A tryptophan in a loop of MOB-like protein phocein is the most distinctive residue of this site, which also takes in a helix rich in arginine and lysine. The binder is a 64-residue minibinder. All structures and outcomes here are computed, so experiments might tell a different story.

Target sequence: WGRGLGLVSPTSPTTHPQDFYNWPDESFDEMDSTLAVQQYIQQNIRADCSNIDKILEPPEGQDEGVWKYEHLRQFCLELNGLAVKLQSECHPDTCTQMTATEQWIFLCAAHKTPKECPAIDYTRHTLDGAACLLNSNKYFPSSRVSIKESSVAKLGSVCRRIYRIFSHAYFHHRQIFDEYENETFLCHRFTKFVMKYNLMSKDNLIVPILEEEVQNSVSGESEA

Starting binder: MKKIKVVLDILDNTYHLLITPEQLEKIFKYIEENLDEVLAVARSQKDTLGSDPPPEWIKKILAQ

The predicted pose of the binder on its target:
């Protein structure tokens, strides 16, 4: 989660417009390579979080493995924000298992006796596990200019697990999901990210976030 | 007994199973009693983007 990952995490909320232009005058090529990709992504999100195509467009020469890794790290940071909001409604006594629709029950086999976890506990365990993996020097050395193919493969597993947080929120805590999504476009960006890099099969992308984009276009006509 | 859809994660492998609660209990008991084998099988399986075929030990339980 964000405690061990973010050097630039929450520096933006109090930034004046002039501080934005005083952000290092460095090109991407001049930035510190260990922080440059993270800073570049966060800078584009701060500029316009709805401009998903720009946020997901890597700078020229960027290693694809590192790009996927840093985006996934950013998604985990922003998913902590959704998890905090879910705590107000997603209680262990009412959300006793992690589900999306009634036909989708997600079970964690990381425990000696795998059990249904309350959805909020599953969410916390998933984000903590993702942070632990992404902070692992074994798989993701801190001075990375590229990442092994075997380490990149683990990113798909993380994507599948953290996506369940979106699907649970959408089907069981819709108001919280919609409010966070309207502020951040996080599920939209995540869905486009995993599709762009083939990190999840479409059969697992059960939140109709792209269909809502089409329906929103049609709804604009009905306001007239 | 009615079958439920279970999405079971073991390391990097994700299995989509349509099973009874009794079969799920057998799977968990097998994991508890044979954890080293279960993990070794999961490490050897290639990730297919969350559509992994069940390993033989799961298929055997489902055939009971």
């Amino acid at each position: 989660w964000g405690r061990g990952l973010g050097l630039v995490s929450p520096t933006s909320p109090t930034t004046h417009p002039q501080d934005f232009y005083n952000w290092p005058d460095e090109s991407f090529d001049e930035m510190d390579s260990t922080l440059a990709v993270q800073q570049y992504i966060q800078q584009n999100i701060r500029a316009d979080c709805s401009n998903i195509d720009k946020i997901l467009e890597p700078p020229e020469g960027q290693d694809e493995g590192v790009w996927k890794y840093e985006h996934l790290r950013q998604f985990c940071l922003e998913l902590n924000g959704l998890a905090v909001k879910l705590q107000s409604e997603c209680h262990p006594d009412t959300c006793t298992q992690m589900t999306a629709t009634e036909q989708w029950i997600f079970l964690c086999a990381a425990h000696k006796t795998p059990k249904e976890c309350p959805a909020i506990d599953y969410t916390r365990h998933t984000l903590d596990g993702a942070a632990c993996l992404l902070n692992s020097n074994k798989y993701f050395p801190s001075s990375r200019v590229s990442i092994k193919e075997s380490s990149v493969a683990k990113l798909g597993s993380v994507c599948r697990r953290i996506y369940r947080i979106f699907s649970h929120a959408y089907f069981h805590h819709r108001q919280i999901f919609d409010e966070y999504e309207n502020e951040t476009f996080l599920c939209h960006r995540f869905t486009k990210f995993v599709m762009k890099y083939n990190l999840m099969s479409k059969d697992n992308l059960i939140v109709p976030i792209l269909e809502e984009e089409v329906q929103n276009s049609v709804s604009g006509e009905s306001e007239a | 007994m009615k079958k439920i859809k279970v999405v079971l994660d073991i390391l990097d492998n994700t299995y989509h199973l349509l099973i009874t609660p009794e079969q799920l209990e057998k799977i968990f008991k097998y994991i508890e009693e044979n954890l080293d084998e279960v993990l070794a099988v999961a490490r050897s399986q290639k990730d297919t983007l969350g559509s992994d075929p069940p390993p033989e030990w799961i298929k055997k339980i489902l055939a009971q």

Residues cited with numbers up to 64 are the binder's, and higher numbers are the target's. The starting design, which has no reliable predicted pose, is the first running best.

Problem: Where does Phe28Leu stand relative to the running best?

Solution: Far ahead in predicted binding, and it is carried forward. The binder now has a defined pose, with Leu28 in its first helix resting against target Pro114. The smaller, more flexible leucine probably fits against the proline ring where phenylalanine cannot.

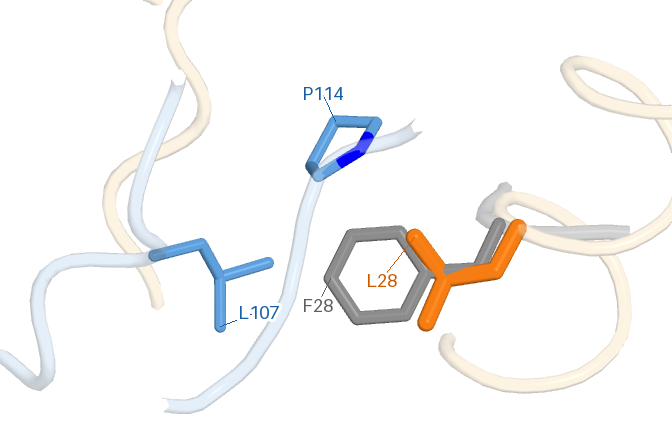
Phe28Leu near target Leu107 and Pro114, with the old side chain gray, the new one orange and target residues blue. In every panel, a dashed line is a polar contact in that particular model; a bond that most other predictions lack is treated as absent in the text.

Problem: With Asp9Leu swapped in, does the binder hold on any differently?

Solution: Yes, its predicted hold is far weaker. Asp9, on the first strand, lies against target Arg161 and forms a salt bridge with Arg164. Leucine cannot pair with a positive charge, which may be why the mutant has no dependable pose.

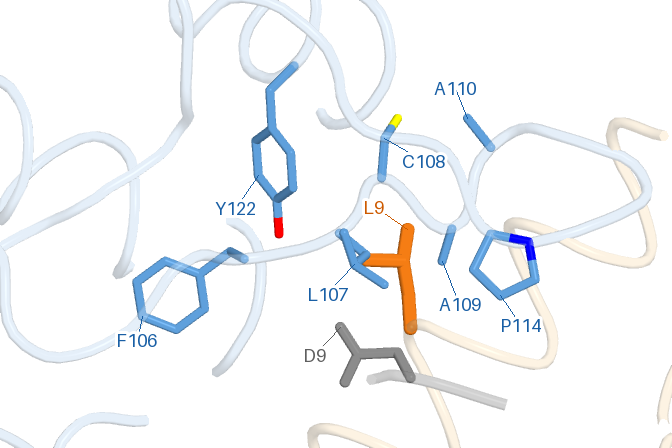
Asp9Leu laid onto the earlier pose, with target Phe106, Leu107 and Tyr122.

Problem: Does Val6Tyr reduce affinity for the target?

Solution: Yes, predicted affinity falls sharply. Val6, on the first strand, makes a hydrophobic contact with target Leu107, whereas the mutant cannot be placed reliably. The tyrosine ring is probably too bulky here.

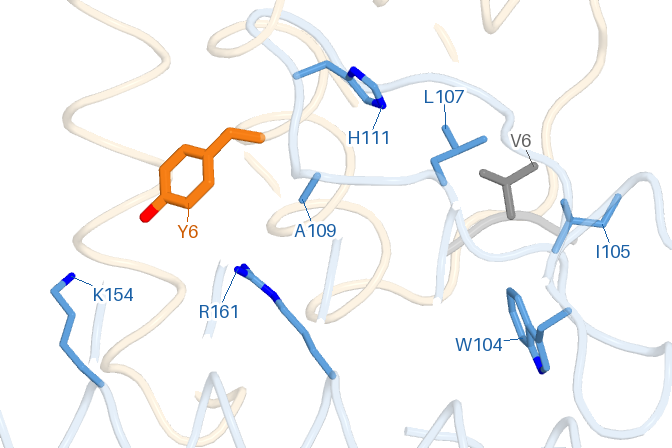
Val6Tyr overlaid on the earlier pose, with target Trp104, Ile105 and Leu107.

Problem: How does Lys5Asn compare with the running best?

Solution: It falls behind in predicted binding. On the first strand, Lys5 lies along target Gln103 and Trp104 and pairs backbone to backbone with Ile105. Asparagine keeps the Trp104 and Ile105 contacts but trades packing against Gln103 for a backbone hydrogen bond, suggesting that lysine's long carbon chain is useful.

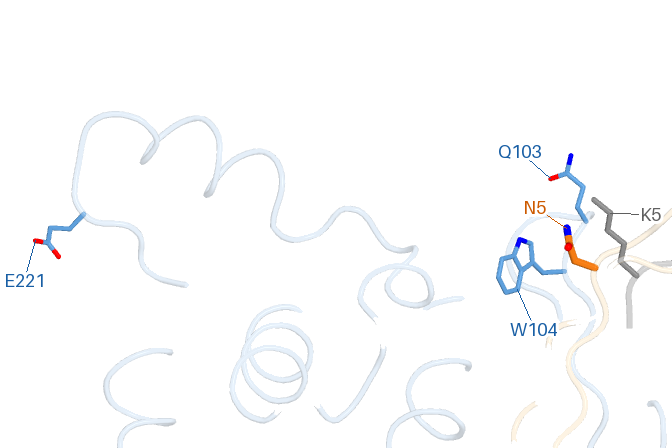
Lys5Asn beside target Gln103 and Trp104.

Problem: Does Asp9Ser/Asp12Pro/Leu49Ala change the binder's hold?

Solution: Yes, the modelled hold is much poorer, and no clear pose remains. Asp9's salt bridge to target Arg164 is gone. So are the contacts of loop residue Asp12: a salt bridge to Lys154, packing against Ser157 and a backbone hydrogen bond to Arg160. Leu49, in another loop, only grazes the target, so the lost acids are the likelier cause, though neither is isolated here.

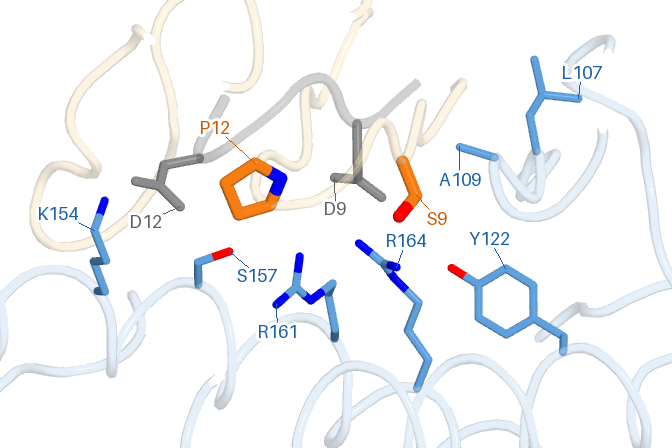
Asp9Ser and Asp12Pro with target Lys154, Ser157, Arg161 and Arg164.

Problem: Does Lys5Glu/Leu8Ser/Asp47Pro lower affinity?

Solution: Yes, computed affinity drops steeply. Glu5 still meets target Gln103, Trp104 and Ile105, but strand position 8 leaves Pro114 for Leu107, and loop position 47 loses its salt bridge to Arg160. Binder Thr48 and Leu49 gain contacts, while Val7 stops packing against Trp104, and Asp12 against Ser157. The blame cannot be assigned to one mutation.

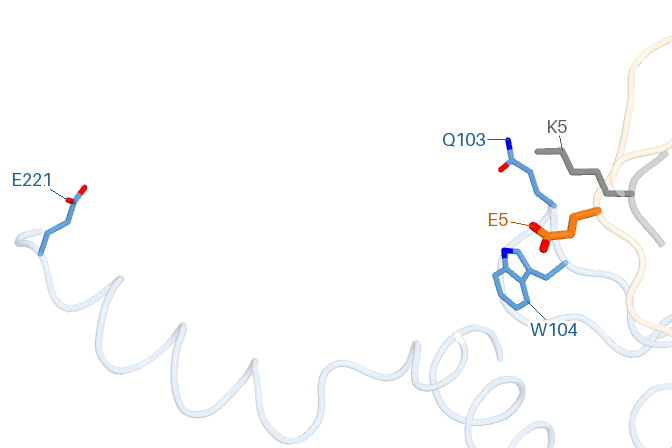
Lys5Glu beside target Gln103, Trp104 and Glu221.

Problem: Where does His16Lys rank against the running best?

Solution: Far behind, by prediction. His16, on the second strand, sits against target Trp104 and hydrogen-bonds to the backbone of Glu223. With lysine, no trustworthy pose emerges. A flexible, charged side chain may be a poor substitute for a ring beside the tryptophan.

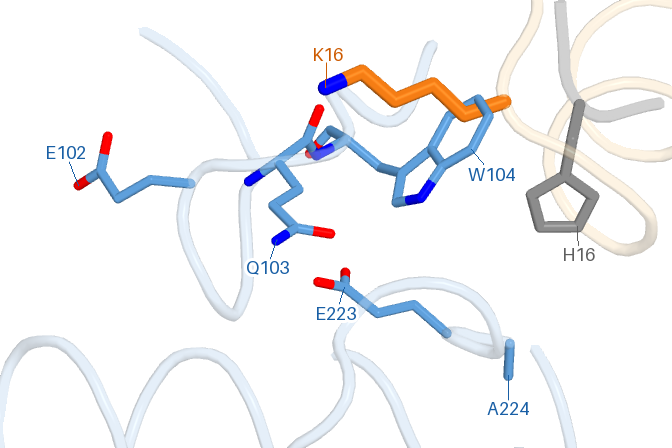
His16Lys laid onto the earlier pose, with target Trp104 and Glu223.

Problem: If we swap in His16Ile, does the hold change?

Solution: Yes, it is predicted to loosen. Isoleucine still touches target Trp104, but its side chain cannot hydrogen-bond to Glu223. That loss may contribute, and new contacts from binder Leu49 to Asn198 and Ser201 apparently do not compensate.

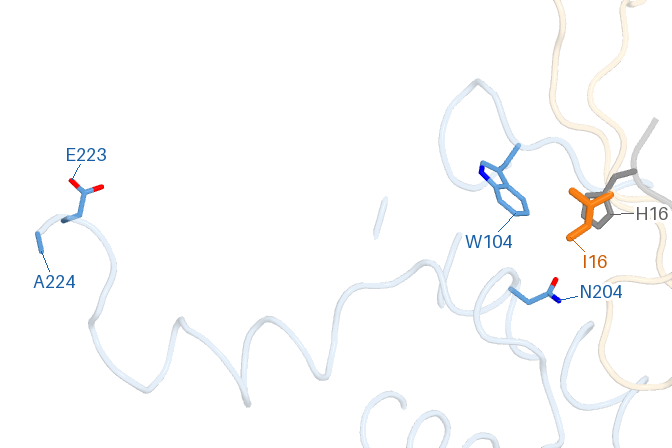
His16Ile with target Trp104, Asn204 and Glu223.

Problem: Does Leu18Ile reduce affinity?

Solution: No, predicted affinity rises, and the mutation joins Phe28Leu in the running best. Leu18, on the second strand, has no lasting target contact, whereas Ile18 reaches Trp104. Branching nearer the backbone suits strands and may position the side chain better. Elsewhere, Leu28 gains contact with target Thr113 as Ile31 loses it, and Leu35 leaves Lys112.

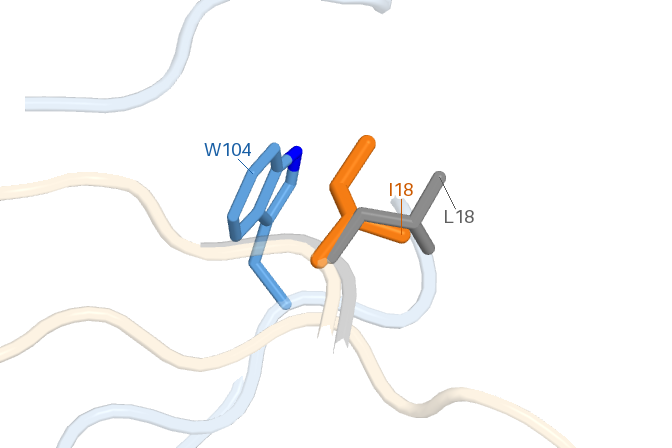
Leu18Ile beside target Trp104.

Problem: Where does Lys5Met/Thr14Phe/Glu32Ile stand?

Solution: Far behind the running best in predicted binding, with no reliable pose. The mutant replaces Lys5, which lies along target Gln103 and Trp104, and Thr14, which hydrogen-bonds from the second strand to Arg160. Helix residue Glu32 only brushes Thr113. Exchanging threonine's hydroxyl for a large ring is a plausible cause, but is not tested alone.

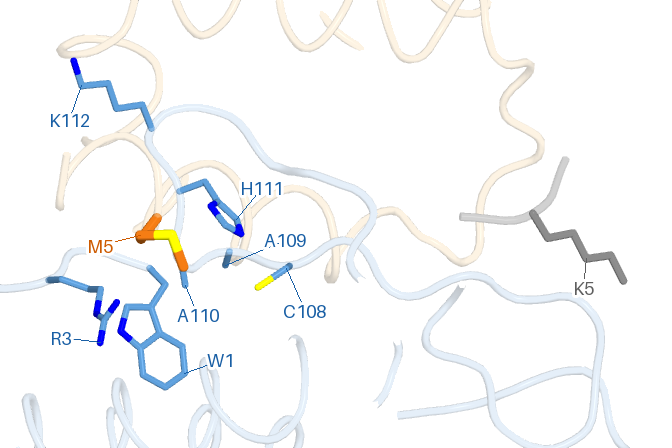
Lys5Met overlaid on the earlier pose, with target Cys108, His111 and Lys112.

Problem: Does the binder hold on differently with Val6Ile/Pro21Arg/Leu28Ile?

Solution: Yes, it is predicted to hold better, and all three mutations are carried forward. Val6 by now touches the target only lightly, while Ile6 fits against Ile105 and Leu107. In the first helix, Arg21 forms a salt bridge with target Glu116 where proline has no stable contact. Ile28 eases away from Thr113 and Pro114, and Glu32 settles against Thr113. This mutant alone cannot apportion the credit.

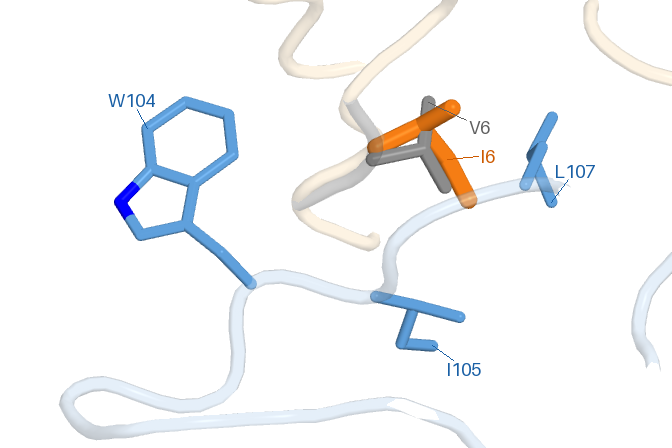
Val6Ile with target Trp104, Ile105 and Leu107.

Problem: Does Leu11Ala/Leu24Arg/Ile31Val cost affinity?

Solution: Yes, modelled affinity decreases. Loop position 11 keeps its backbone hydrogen bond to target Arg161, and helix position 31 keeps Pro114 and adds Thr113. Arg24, replacing a helix leucine that hardly meets the target, forms a salt bridge with Glu116, but Arg21 loses its own. The bridge seems merely to change hands, while two hydrophobic side chains shrink.

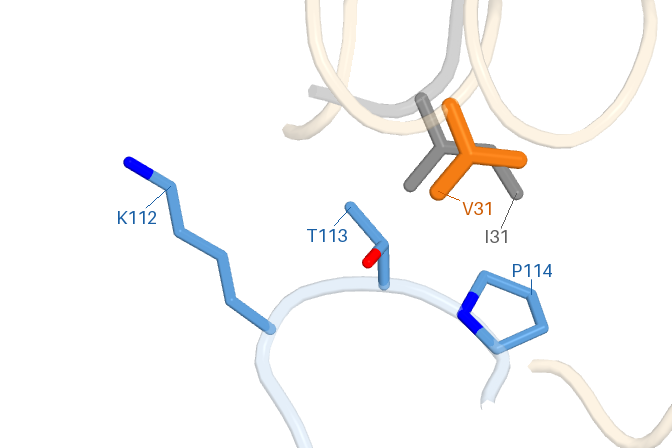
Ile31Val with target Lys112, Thr113 and Pro114.

Problem: How does Asp12Glu/Thr14Leu/Leu24Tyr rank against the running best?

Solution: It is predicted to trail far behind and has no dependable pose. Asp12 engages target Lys154, Ser157 and Arg160, Thr14 hydrogen-bonds to Arg160, and Leu24 skims Leu107 and Glu116. Glutamate keeps the charge but adds length, leucine lacks a hydroxyl, and tyrosine adds bulk. Any of these could be responsible.

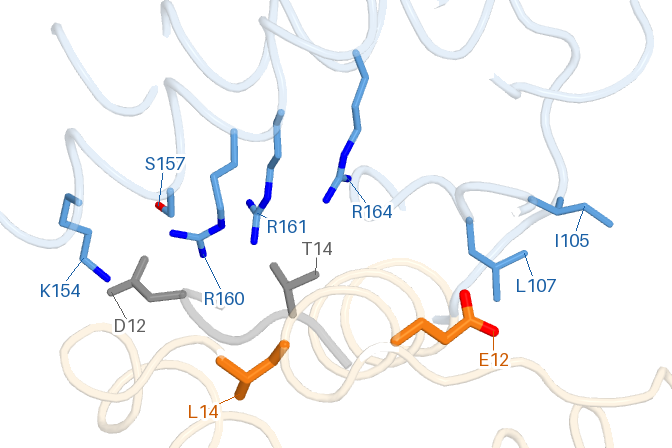
Asp12Glu and Thr14Leu laid onto the earlier pose, with target Lys154, Ser157 and Arg160.

Problem: Does swapping in Asp9Ser/Ile18Lys/Leu49Phe alter the hold?

Solution: Yes, the predicted hold weakens greatly, and the pose becomes uncertain. In the running best, Ile18 now only brushes target Trp104, and Leu49 makes glancing contacts around Asn198. Losing Asp9's salt bridge to Arg164 would fit the earlier results at that position, although the other mutations may contribute.

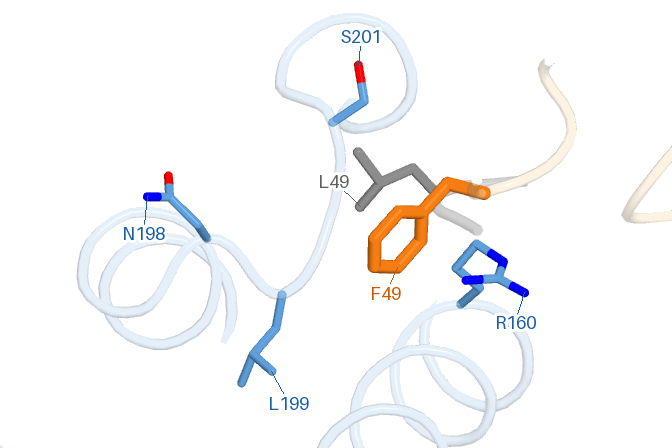
Leu49Phe overlaid on the earlier pose, with target Arg160, Asn198 and Leu199.

Problem: Does Lys5Arg/Val7Leu/Leu11Phe reduce affinity?

Solution: Yes, expected affinity is far lower. Arg5 no longer lies against target Gln103. Strand position 7 keeps its packing against Trp104 and Phe106 and its backbone pairing with Ile105 and Leu107, and position 11 keeps its bond to Arg161. Binder Ile4, His16 and Leu49 gain contacts, but the hydrogen bonds from Asp12 to Ser157 and from Thr14 to Arg160 disappear. The larger side chains may nudge the binder out of alignment with the target helix.

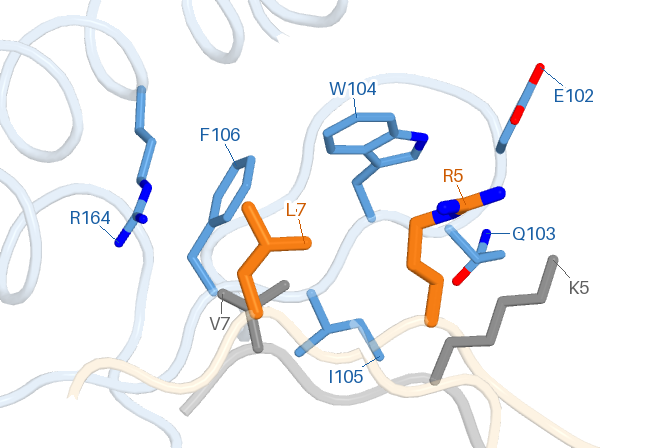
Val7Leu and Lys5Arg with target Gln103, Trp104, Ile105 and Phe106.

Problem: Where does Ile6Val stand relative to the running best?

Solution: About level in predicted binding, so Ile6 stays. Valine keeps the contact with target Leu107 and gives up Ile105. Either small branched residue seems to serve, which suggests that the gain from Val6Ile/Pro21Arg/Leu28Ile owes more to one or both of the other mutations.

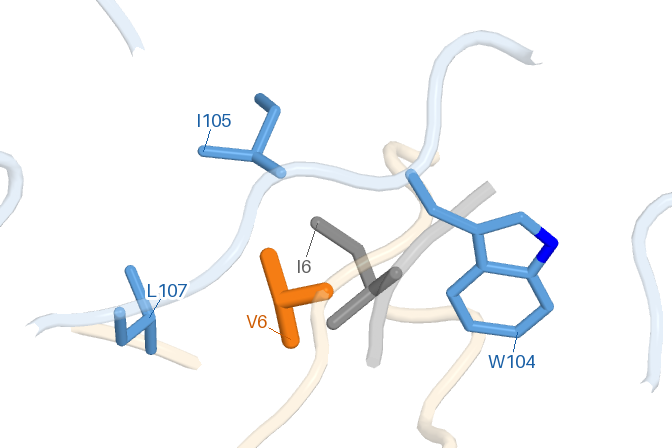
Ile6Val with target Trp104, Ile105 and Leu107.

Problem: With Asn13Asp/Arg21Gln/Gly50Leu, does the binder hold on any differently?

Solution: Yes, it is predicted to lose some hold. Strand position 13 gains only a faint contact with target Arg161, and loop position 50 moves from grazing Arg160 to grazing Ser201, Asn204 and Ser222. Neutral Gln21 loses the salt bridge to Glu116, a likely cost, though it cannot be separated from the other changes.

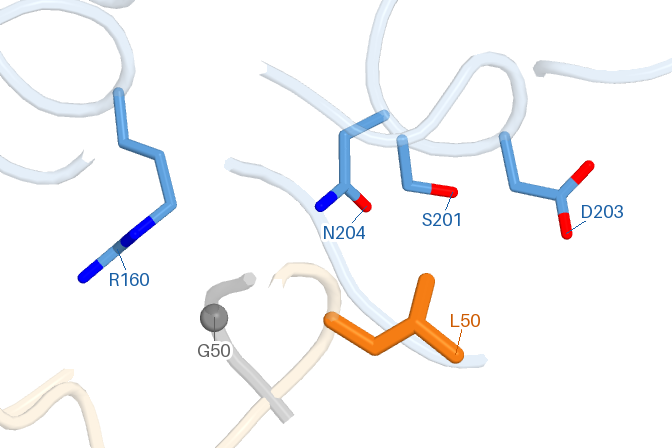
Gly50Leu with target Arg160, Ser201 and Asn204.

The best design overall carries Val6Ile/Leu18Ile/Pro21Arg/Phe28Ile. It ranks far above the start in predicted binding, and its interface is modelled with confidence.

Final binder: MKKIKIVLDILDNTYHLIITREQLEKIIKYIEENLDEVLAVARSQKDTLGSDPPPEWIKKILAQ

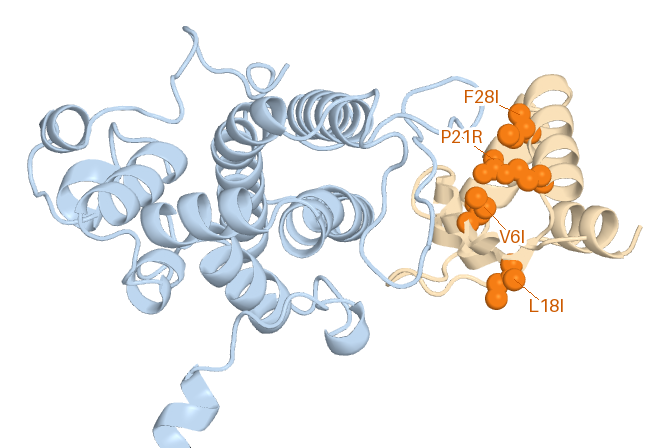
The whole final complex, with the target pale blue, the binder pale orange and side chains that differ from the start as orange spheres.

The predictions favor a binder whose first strand pairs, through the backbone of positions 5 and 7, with target Ile105 and Leu107. Around target Trp104 they favor lysine at binder position 5, valine at 7, histidine at 16 and isoleucine at 18, although that last contact is marginal in the final design. Position 6 suits valine or isoleucine against Leu107.

Facing the target's positively charged helix, they favor short acidic and polar side chains: Asp9 for Arg164, Asp12 for Lys154 and Ser157, and Thr14 for Arg160. Of these, only Asp9 is tested alone. Binder Leu8 and Ile31 cover target Pro114, with an aliphatic residue nearby at 28, while Glu32 meets Thr113 and Arg21 pairs with Glu116.

The predictions disfavor tyrosine at 6, phenylalanine at 28, asparagine at 5, lysine or isoleucine at 16, and loss of the acid at 9. Less directly, the combined mutants warn against disturbing the polar contacts of positions 12, 14 and 21.